Student: The target is a carrier domain-containing protein from Planctomycetia: MIPSPTAPDDLAAAMPAVVDLIRSVSEKARTRIIQPETLLLEELALDSLDMVRVVMLMEDRHGVSIDLDEVADMRTAGDVARSLAREARAAA

The starting binder is this nanobody, numbered sequentially along its chain: EVQLVESGGGLVQPGRSLTLSCAASGFTVSTWNMGWYRQAPGKQRELVAAIVGGLTLYADSVKGRFTISRDNAKNSIYLQMNSLRPEDTALYYCAARKLGSDERYWGQGTQVTVSS

The two are predicted to dock like this:
Amino acid sequence: MIPSPTAPDDLAAAMPAVVDLIRSVSEKARTRIIQPETLLLEELALDSLDMVRVVMLMEDRHGVSIDLDEVADMRTAGDVARSLAREARAAA
Amino acid sequence: EVQLVESGGGLVQPGRSLTLSCAASGFTVSTWNMGWYRQAPGKQRELVAAIVGGLTLYADSVKGRFTISRDNAKNSIYLQMNSLRPEDTALYYCAARKLGSDERYWGQGTQVTVSS
Repeated sequence: MIPSPTAPDDLAAAMPAVVDLIRSVSEKARTRIIQPETLLLEELALDSLDMVRVVMLMEDRHGVSIDLDEVADMRTAGDVARSLAREARAAA
Repeated sequence: EVQLVESGGGLVQPGRSLTLSCAASGFTVSTWNMGWYRQAPGKQRELVAAIVGGLTLYADSVKGRFTISRDNAKNSIYLQMNSLRPEDTALYYCAARKLGSDERYWGQGTQVTVSS
């Protein structure tokens, strides 16, 4: 009866957690507006070490396991949120 | 020992609501991954809703109609099911998994039947 249009519900659910994670790792990010399209390196200045810290914190807070190969594919905050949501479903 | 006991299932008409409860013992629900799964006849068991490290996640088919919640004082989780449809008919299971573990614990299930 209702093919509901798929909202980005996983993205929307995970984005607040990702913003908190990023701001836990980077003081610079605390004053920035962070949206799914926000670039991690270019706009938030998150380098490789910062991203390892983000992933470690994500794994600890949310009980998920992130493949390091996935980290290399994370360009935007939205990429992080999609990975978090996907792995949280697997960890459920 | 870990135990999960579901309740609240029943026969309801389409469009109505039900609330499922899952009482946990042997662990604290706030420190584990908790979820609701369902299995309809002839289908594989599927995730309906979960609380994982503070995130709430839902199957696409129930988004906007079902809400998972946790009551730490009662060591329980709930599934509020609104706008029920015949395709929601299934045996609903509570599930729990310790953070970092591959082992998932299951309740006995509670039947939900949505039929006019």

Tutor: All structures and binding effects here come from computation rather than measurement.

Student: Binder Asn33 hydrogen-bonds to the backbone of target Ala91, and binder Val52 rests against target Ala88 and Ala92. How do N33W and V52W together affect the favourability of binding?

Tutor: It is predicted to drop sharply, and no reliable pose emerges. Two tryptophans probably crowd this patch, though their effects can't be separated.

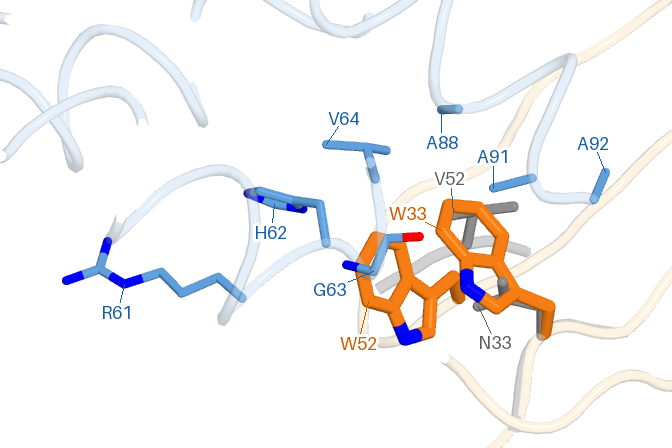
V52W and N33W overlaid on the earlier pose near target Ala88, Ala91 and Ala92, with old side chains gray, new ones orange and target residues blue. The close-ups each come from a single predicted structure, whose polar contacts are dashed; the text goes by what most predictions agree on, which may be fewer bonds.

Student: The backbone of binder Gly53 hydrogen-bonds to target His62. Does G53T do anything to binding at all?

Tutor: Not really, it's predicted to be about neutral. Threonine hydrogen-bonds to and leans against that histidine, which binder Leu99 now meets too. Losing glycine's flexibility may offset these contacts. The starting design remains the current lead.

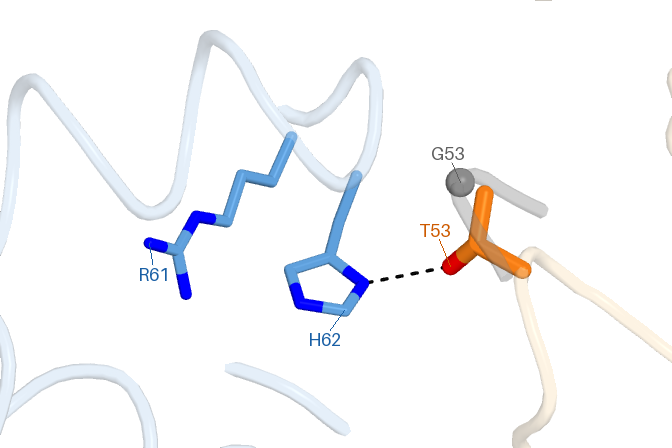
G53T beside target Arg61 and His62.

Student: Binder Asn33 and Arg97 contact target Ala91, while binder Leu55 lies against target Ala14, His62 and Leu84. Are N33T, L55I and R97H likely to strengthen binding?

Tutor: No, they are expected to weaken it greatly. Without a dependable pose, no single replacement can be blamed.

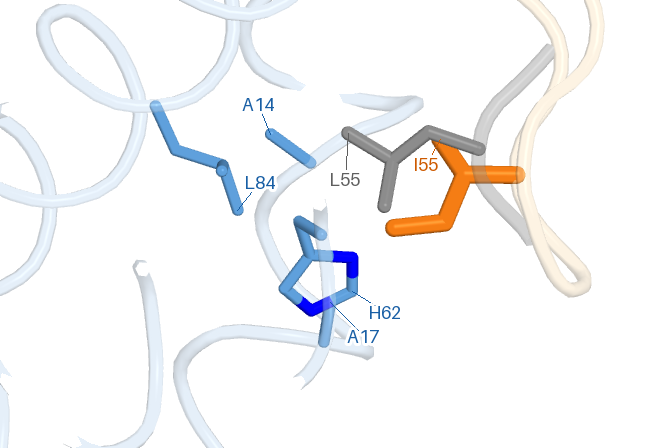
L55I overlaid on the earlier pose near target Ala14, His62 and Leu84.

Student: What does V52Y alone, replacing the valine against target Ala88 and Ala92, do to the favourability of binding?

Tutor: It falls steeply in the prediction, leaving the binder's placement uncertain. An aromatic ring seems too bulky here.

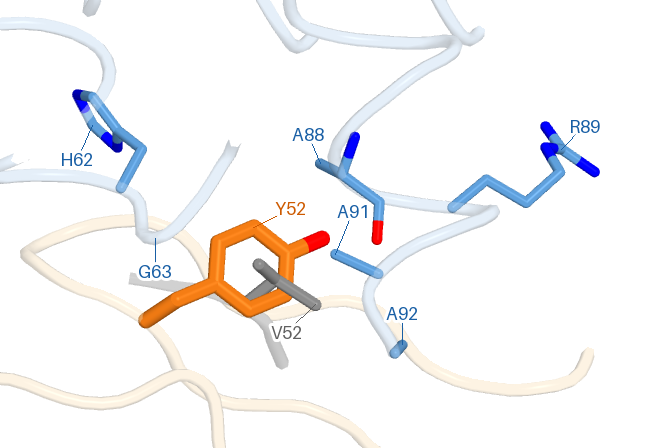
V52Y near target Ala88, Ala91 and Ala92.

Student: Take binder Val52 again, with Leu55, which meets target Ala14, His62 and Leu84. Do V52M and L55I change binding at all?

Tutor: Yes, they greatly strengthen predicted binding, and this becomes the current lead. Binder Met52 covers target Ala88, Ala91 and Ala92, and its backbone hydrogen-bonds to target His62. Binder Ile55 keeps leucine's partners and adds target Ala13 and Ala17. Binder Asn33 switches to the backbone of target His62, and binder Tyr37 loses its hydrogen bond to target Ala92. Broader nonpolar packing probably helps, but the credit belongs to the pair.

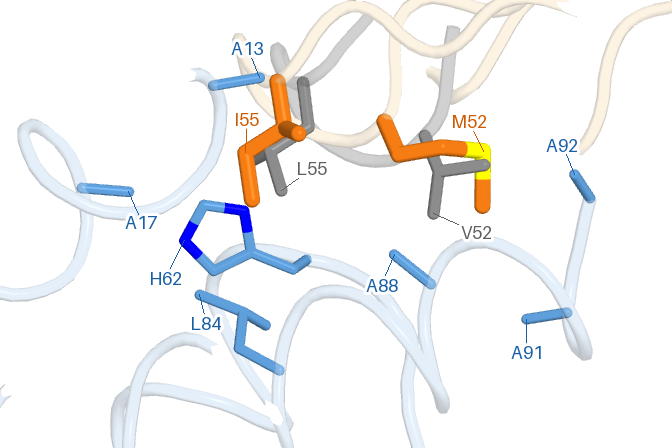
L55I and V52M among target Ala13, His62, Leu84 and Ala91.

Student: Binder Met52 and Gly53 now bond to target His62, and binder Arg104 to the backbone of target Ala91. Are M52V, G53R and R104I likely to tighten binding?

Tutor: No, they probably weaken it a great deal, and the modelled complex is unreliable. Arginine may not fit at 53, and isoleucine's side chain cannot hydrogen-bond at 104.

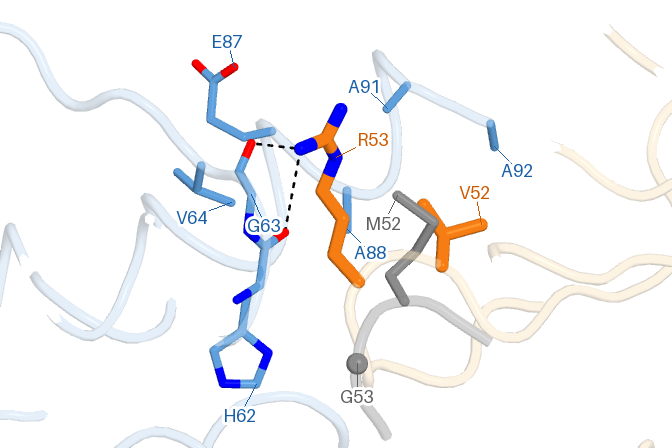
G53R and M52V near target His62, Ala88 and Ala91.

Student: How does G53T affect binding in the current lead, where the glycine's backbone still bonds to target His62?

Tutor: Predicted affinity goes far down, with no convincing pose. The same replacement is neutral in the starting design, so binder Met52 or Ile55 apparently makes the loop less accommodating.

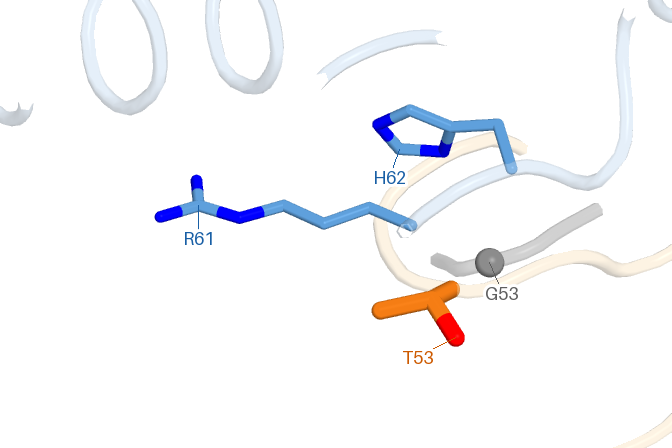
G53T with target Arg61 and His62.

Student: Binder Ala50 only grazes target Ala92. Does A50W, combined with G53T at the His62 contact, do anything?

Tutor: Yes, the pair weakens modelled binding. Binder Trp50 settles against target Ala92 and Thr53 keeps the backbone bond, but binder Met52 loses target Ala91 and Ala92. Tryptophan may compete with methionine for that surface, although the loss is smaller than with G53T alone.

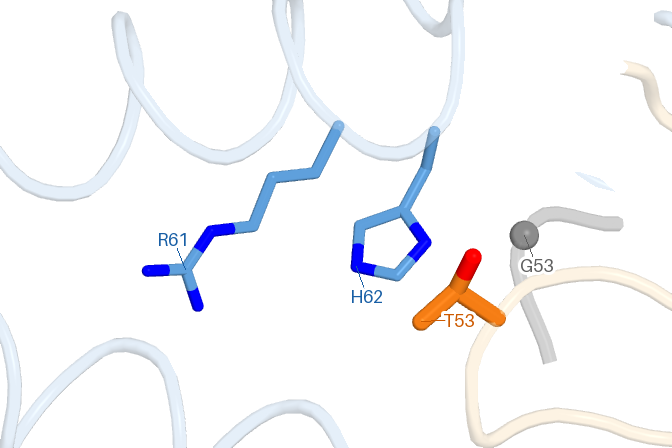
G53T next to target Arg61 and His62.

Student: Binder Met52 spans target Ala88, Ala91 and Ala92. Is M52L likely to strengthen binding?

Tutor: No, it is predicted to weaken it severely. Leucine keeps the same partners, and elsewhere binder Ile55 loses target Ala13 while binder Tyr37 regains its bond to target Ala92. These contacts don't explain so large a loss.

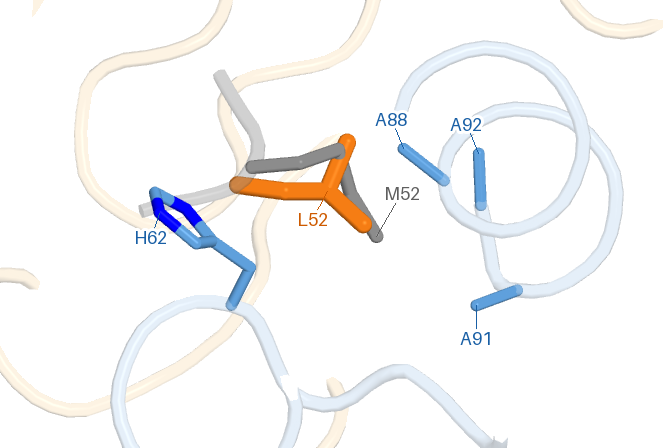
M52L among target His62, Ala88, Ala91 and Ala92.

Student: Binder Met52, Gly53 and Ile55 all touch target His62, with the isoleucine also reaching target Leu84. What happens to binding with M52V, G53R and I55P?

Tutor: It becomes far less favourable in the prediction, and no pose is trustworthy. Proline could distort this loop, CDR2, and arginine could crowd it.

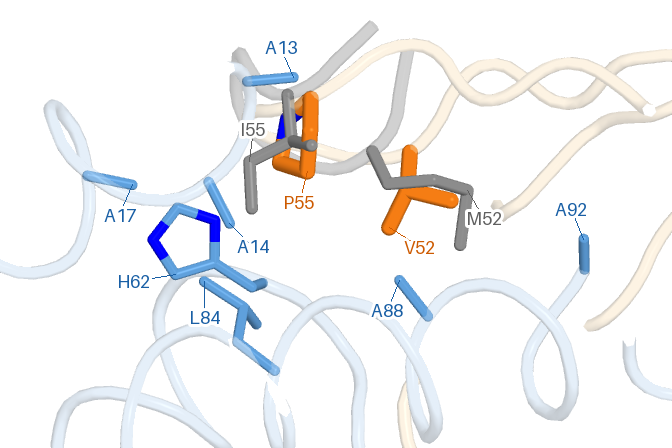
I55P and M52V near target Ala13, His62, Leu84 and Ala88.

Student: Binder Leu57 lies against target Ala88 and Arg89. Does L57E, with G53P and I55Q at the contacts around target His62, alter binding?

Tutor: Yes, computed binding is much weaker, with no clear placement. Polar side chains probably suit this largely nonpolar surface poorly, and proline may strain the loop.

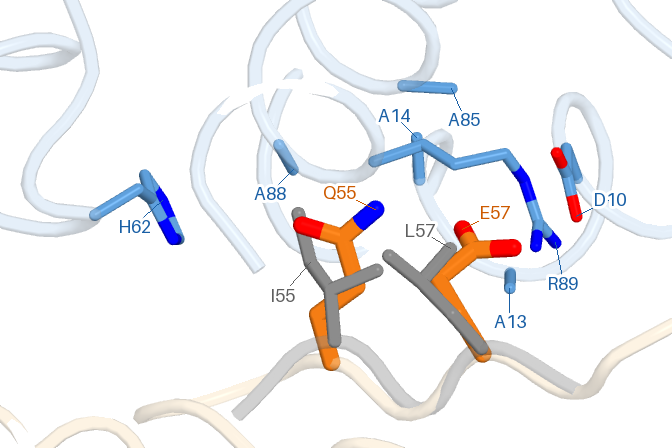
I55Q and L57E overlaid on the earlier pose near target Ala13, Ala88 and Arg89.

Student: Binder Thr56 just brushes target Ala13, and binder Arg104 bonds to the backbone of target Ala91. Are T56L and R104M likely to help?

Tutor: No, they are expected to weaken binding greatly, and the pose is unresolved. Losing arginine's hydrogen bond is a plausible cause, but this step doesn't isolate it.

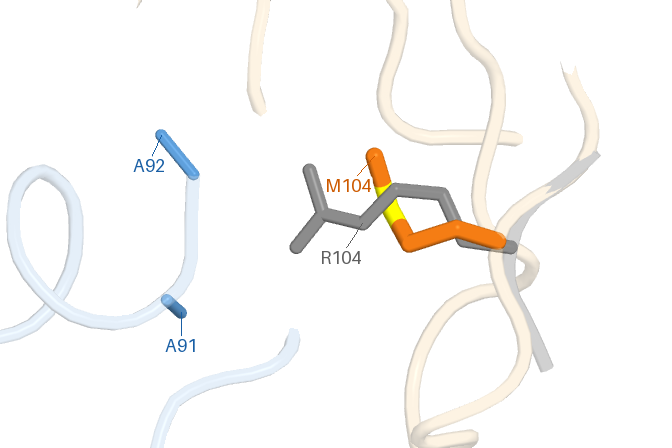
R104M overlaid on the earlier pose beside target Ala91 and Ala92.

Student: Binder Gly53 bonds to target His62, and binder Arg97 to the backbone of target Ala91. How do G53F and R97Y affect the favourability of binding?

Tutor: It is predicted to plunge, without a credible complex. The rings may crowd the interface, and tyrosine may miss arginine's bond.

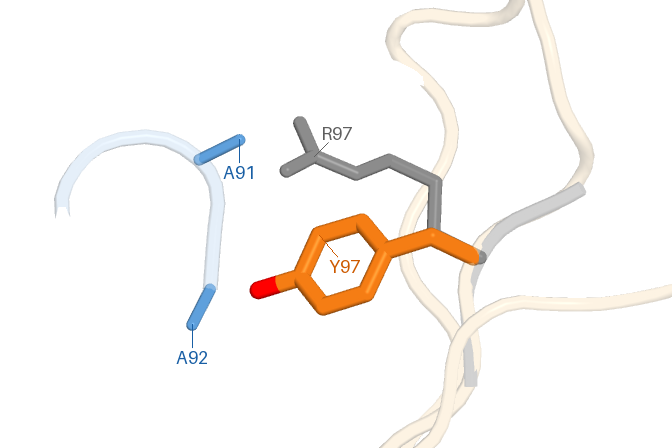
R97Y overlaid on the earlier pose beside target Ala91 and Ala92.

Student: Binder Asn33 bonds to the backbone of target His62, while binder Leu99 skims target Asp60 through Gly63. Do N33D and L99I make any difference?

Tutor: Yes, they weaken predicted binding, and the binder docks differently. Its Asp33 forms a salt bridge with target Arg53, which its Ile99 also touches. The new negative charge may draw it toward that arginine.

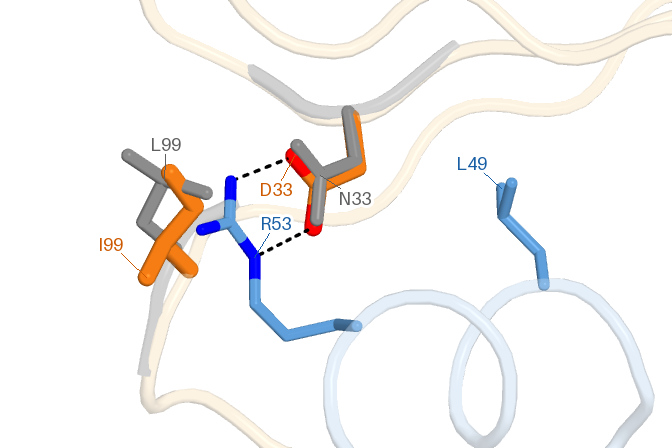
N33D and L99I near target Leu49 and Arg53, with the earlier binder overlaid on the variant's pose.

Student: Is T56I, at the binder's glancing contact with target Ala13, likely to strengthen binding?

Tutor: Yes, predicted binding improves, and Ile56 joins Met52 and Ile55 in the current lead. It still hardly reaches target Ala13, so contacts don't account for the gain.

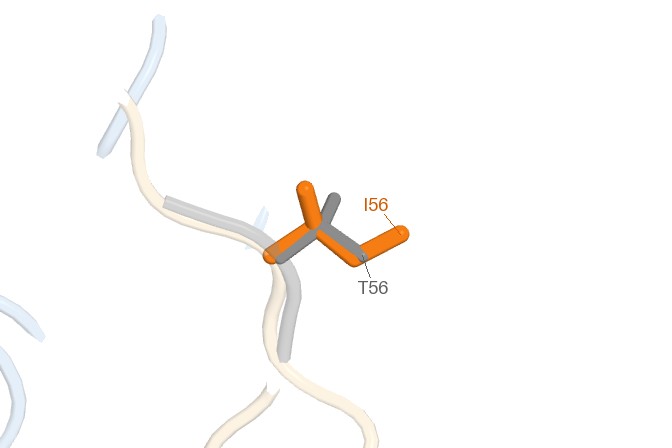
T56I, with no target residue close enough to be drawn.

Student: What does G53R alone do to binding, given the glycine's backbone bond to target His62?

Tutor: Computed affinity drops sharply, and the binder has no settled position. A long, charged side chain probably fits badly here, which may also contribute in the earlier steps containing G53R.

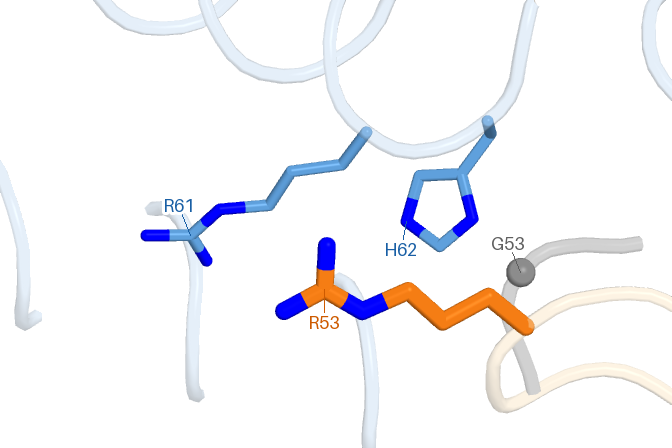
G53R beside target Arg61 and His62.

Student: Binder Ile55 nestles among target Ala13, Ala14, Ala17, His62 and Leu84. Does I55N do anything to binding?

Tutor: Yes, it is predicted to weaken it drastically, with no reliable pose. Asparagine is similar in size but polar, and burying its amide among mostly nonpolar groups is probably costly.

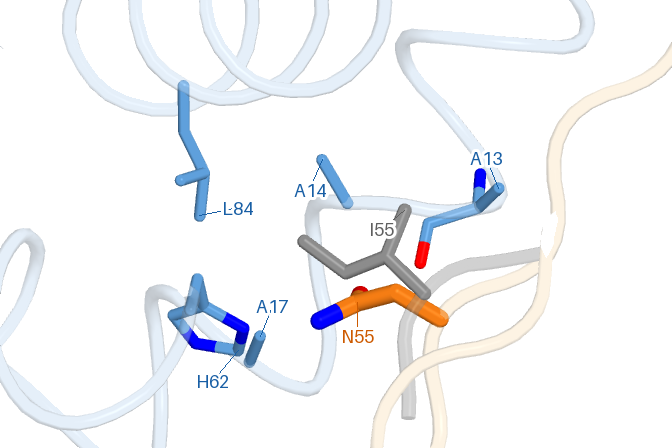
I55N overlaid on the earlier pose among target Ala13, Ala14, Ala17 and Leu84.

Student: Binder Met52 covers target Ala88, Ala91 and Ala92, Gly53 bonds to target His62, and Ile56 grazes target Ala13. Are M52V, G53T and I56Y likely to strengthen binding?

Tutor: Yes, modelled binding improves, and all three enter the current lead. Binder Val52 meets target Ala88 and Ala92, Thr53 both touches and hydrogen-bonds to target His62, and Tyr56 stays peripheral. Binder Asn33, Tyr37 and Arg97 gain bonds to the backbone of target Ala91, Ala92 and Ala90, respectively, though binder Ile55 loses target Ala14. Threonine seems to suit a neighbouring valine better than a methionine, consistent with the earlier G53T steps, but no replacement can take sole credit.

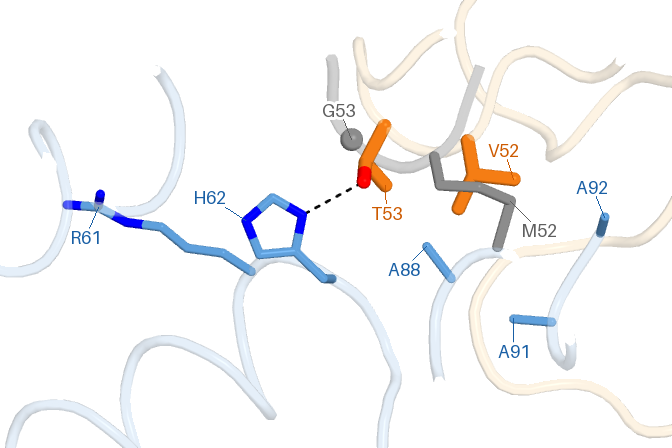
M52V and G53T near target His62, Ala88 and Ala92.

Student: Binder Ile55 now rests on target Ala13 and Leu84, while binder Arg97 bonds to target Ala90 and touches Ala91. How do I55L and R97L affect binding?

Tutor: Its predicted favourability goes far down, and the pose becomes uncertain. The starting design accommodates Leu55, so I suspect the loss of arginine, though the two aren't separated.

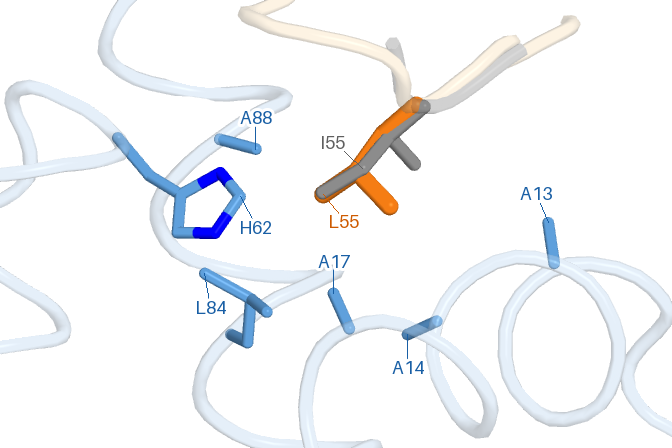
I55L near target Ala13, His62 and Leu84.

Student: Which design comes out best overall?

Tutor: The one carrying G53T, L55I and T56Y relative to the start. It has a confidently modelled interface and far better predicted binding: EVQLVESGGGLVQPGRSLTLSCAASGFTVSTWNMGWYRQAPGKQRELVAAIVTGIYLYADSVKGRFTISRDNAKNSIYLQMNSLRPEDTALYYCAARKLGSDERYWGQGTQVTVSS

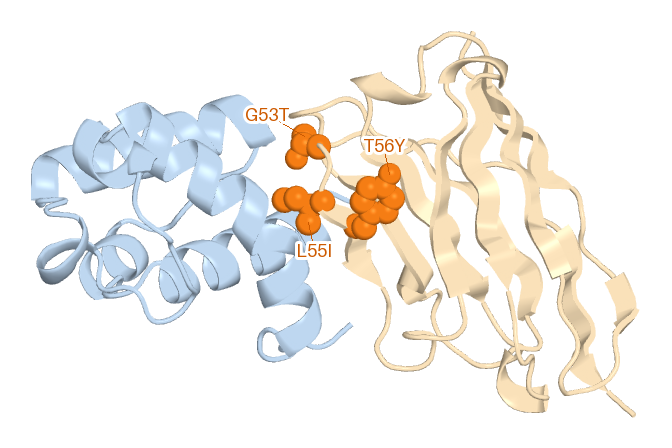
The whole final complex, with the target pale blue, the binder pale orange and side chains that differ from the start as orange spheres.

Student: So what does this target want from a binder?

Tutor: The predictions favor aliphatic side chains against its alanine-rich helices: binder Val52 on target Ala88 and Ala92, Ile55 on target Ala13 and Leu84, and Leu57 on target Ala88 and Arg89. Facing target His62, they favor a small residue at binder position 53, matched to its neighbour: glycine with Met52, while Val52 also accepts threonine. Isoleucine and tyrosine at binder position 56 both appear in improved designs, despite little contact.

Around that core, binder Asn33, Tyr37, Arg97 and Arg104 offer hydrogen bonds to the backbone of target Ala90 through Ala92, whose side chains cannot form any. The backbone of binder Tyr58 bonds to target Arg89, and binder Lys63 forms salt bridges with target Asp9 and Asp10, though neither position is varied.

In the binder, the predictions disfavor tyrosine or leucine at 52, arginine at 53 and asparagine at 55. They also argue against replacing Asn33, Leu57, Arg97 or Arg104, but that evidence comes only from combined replacements.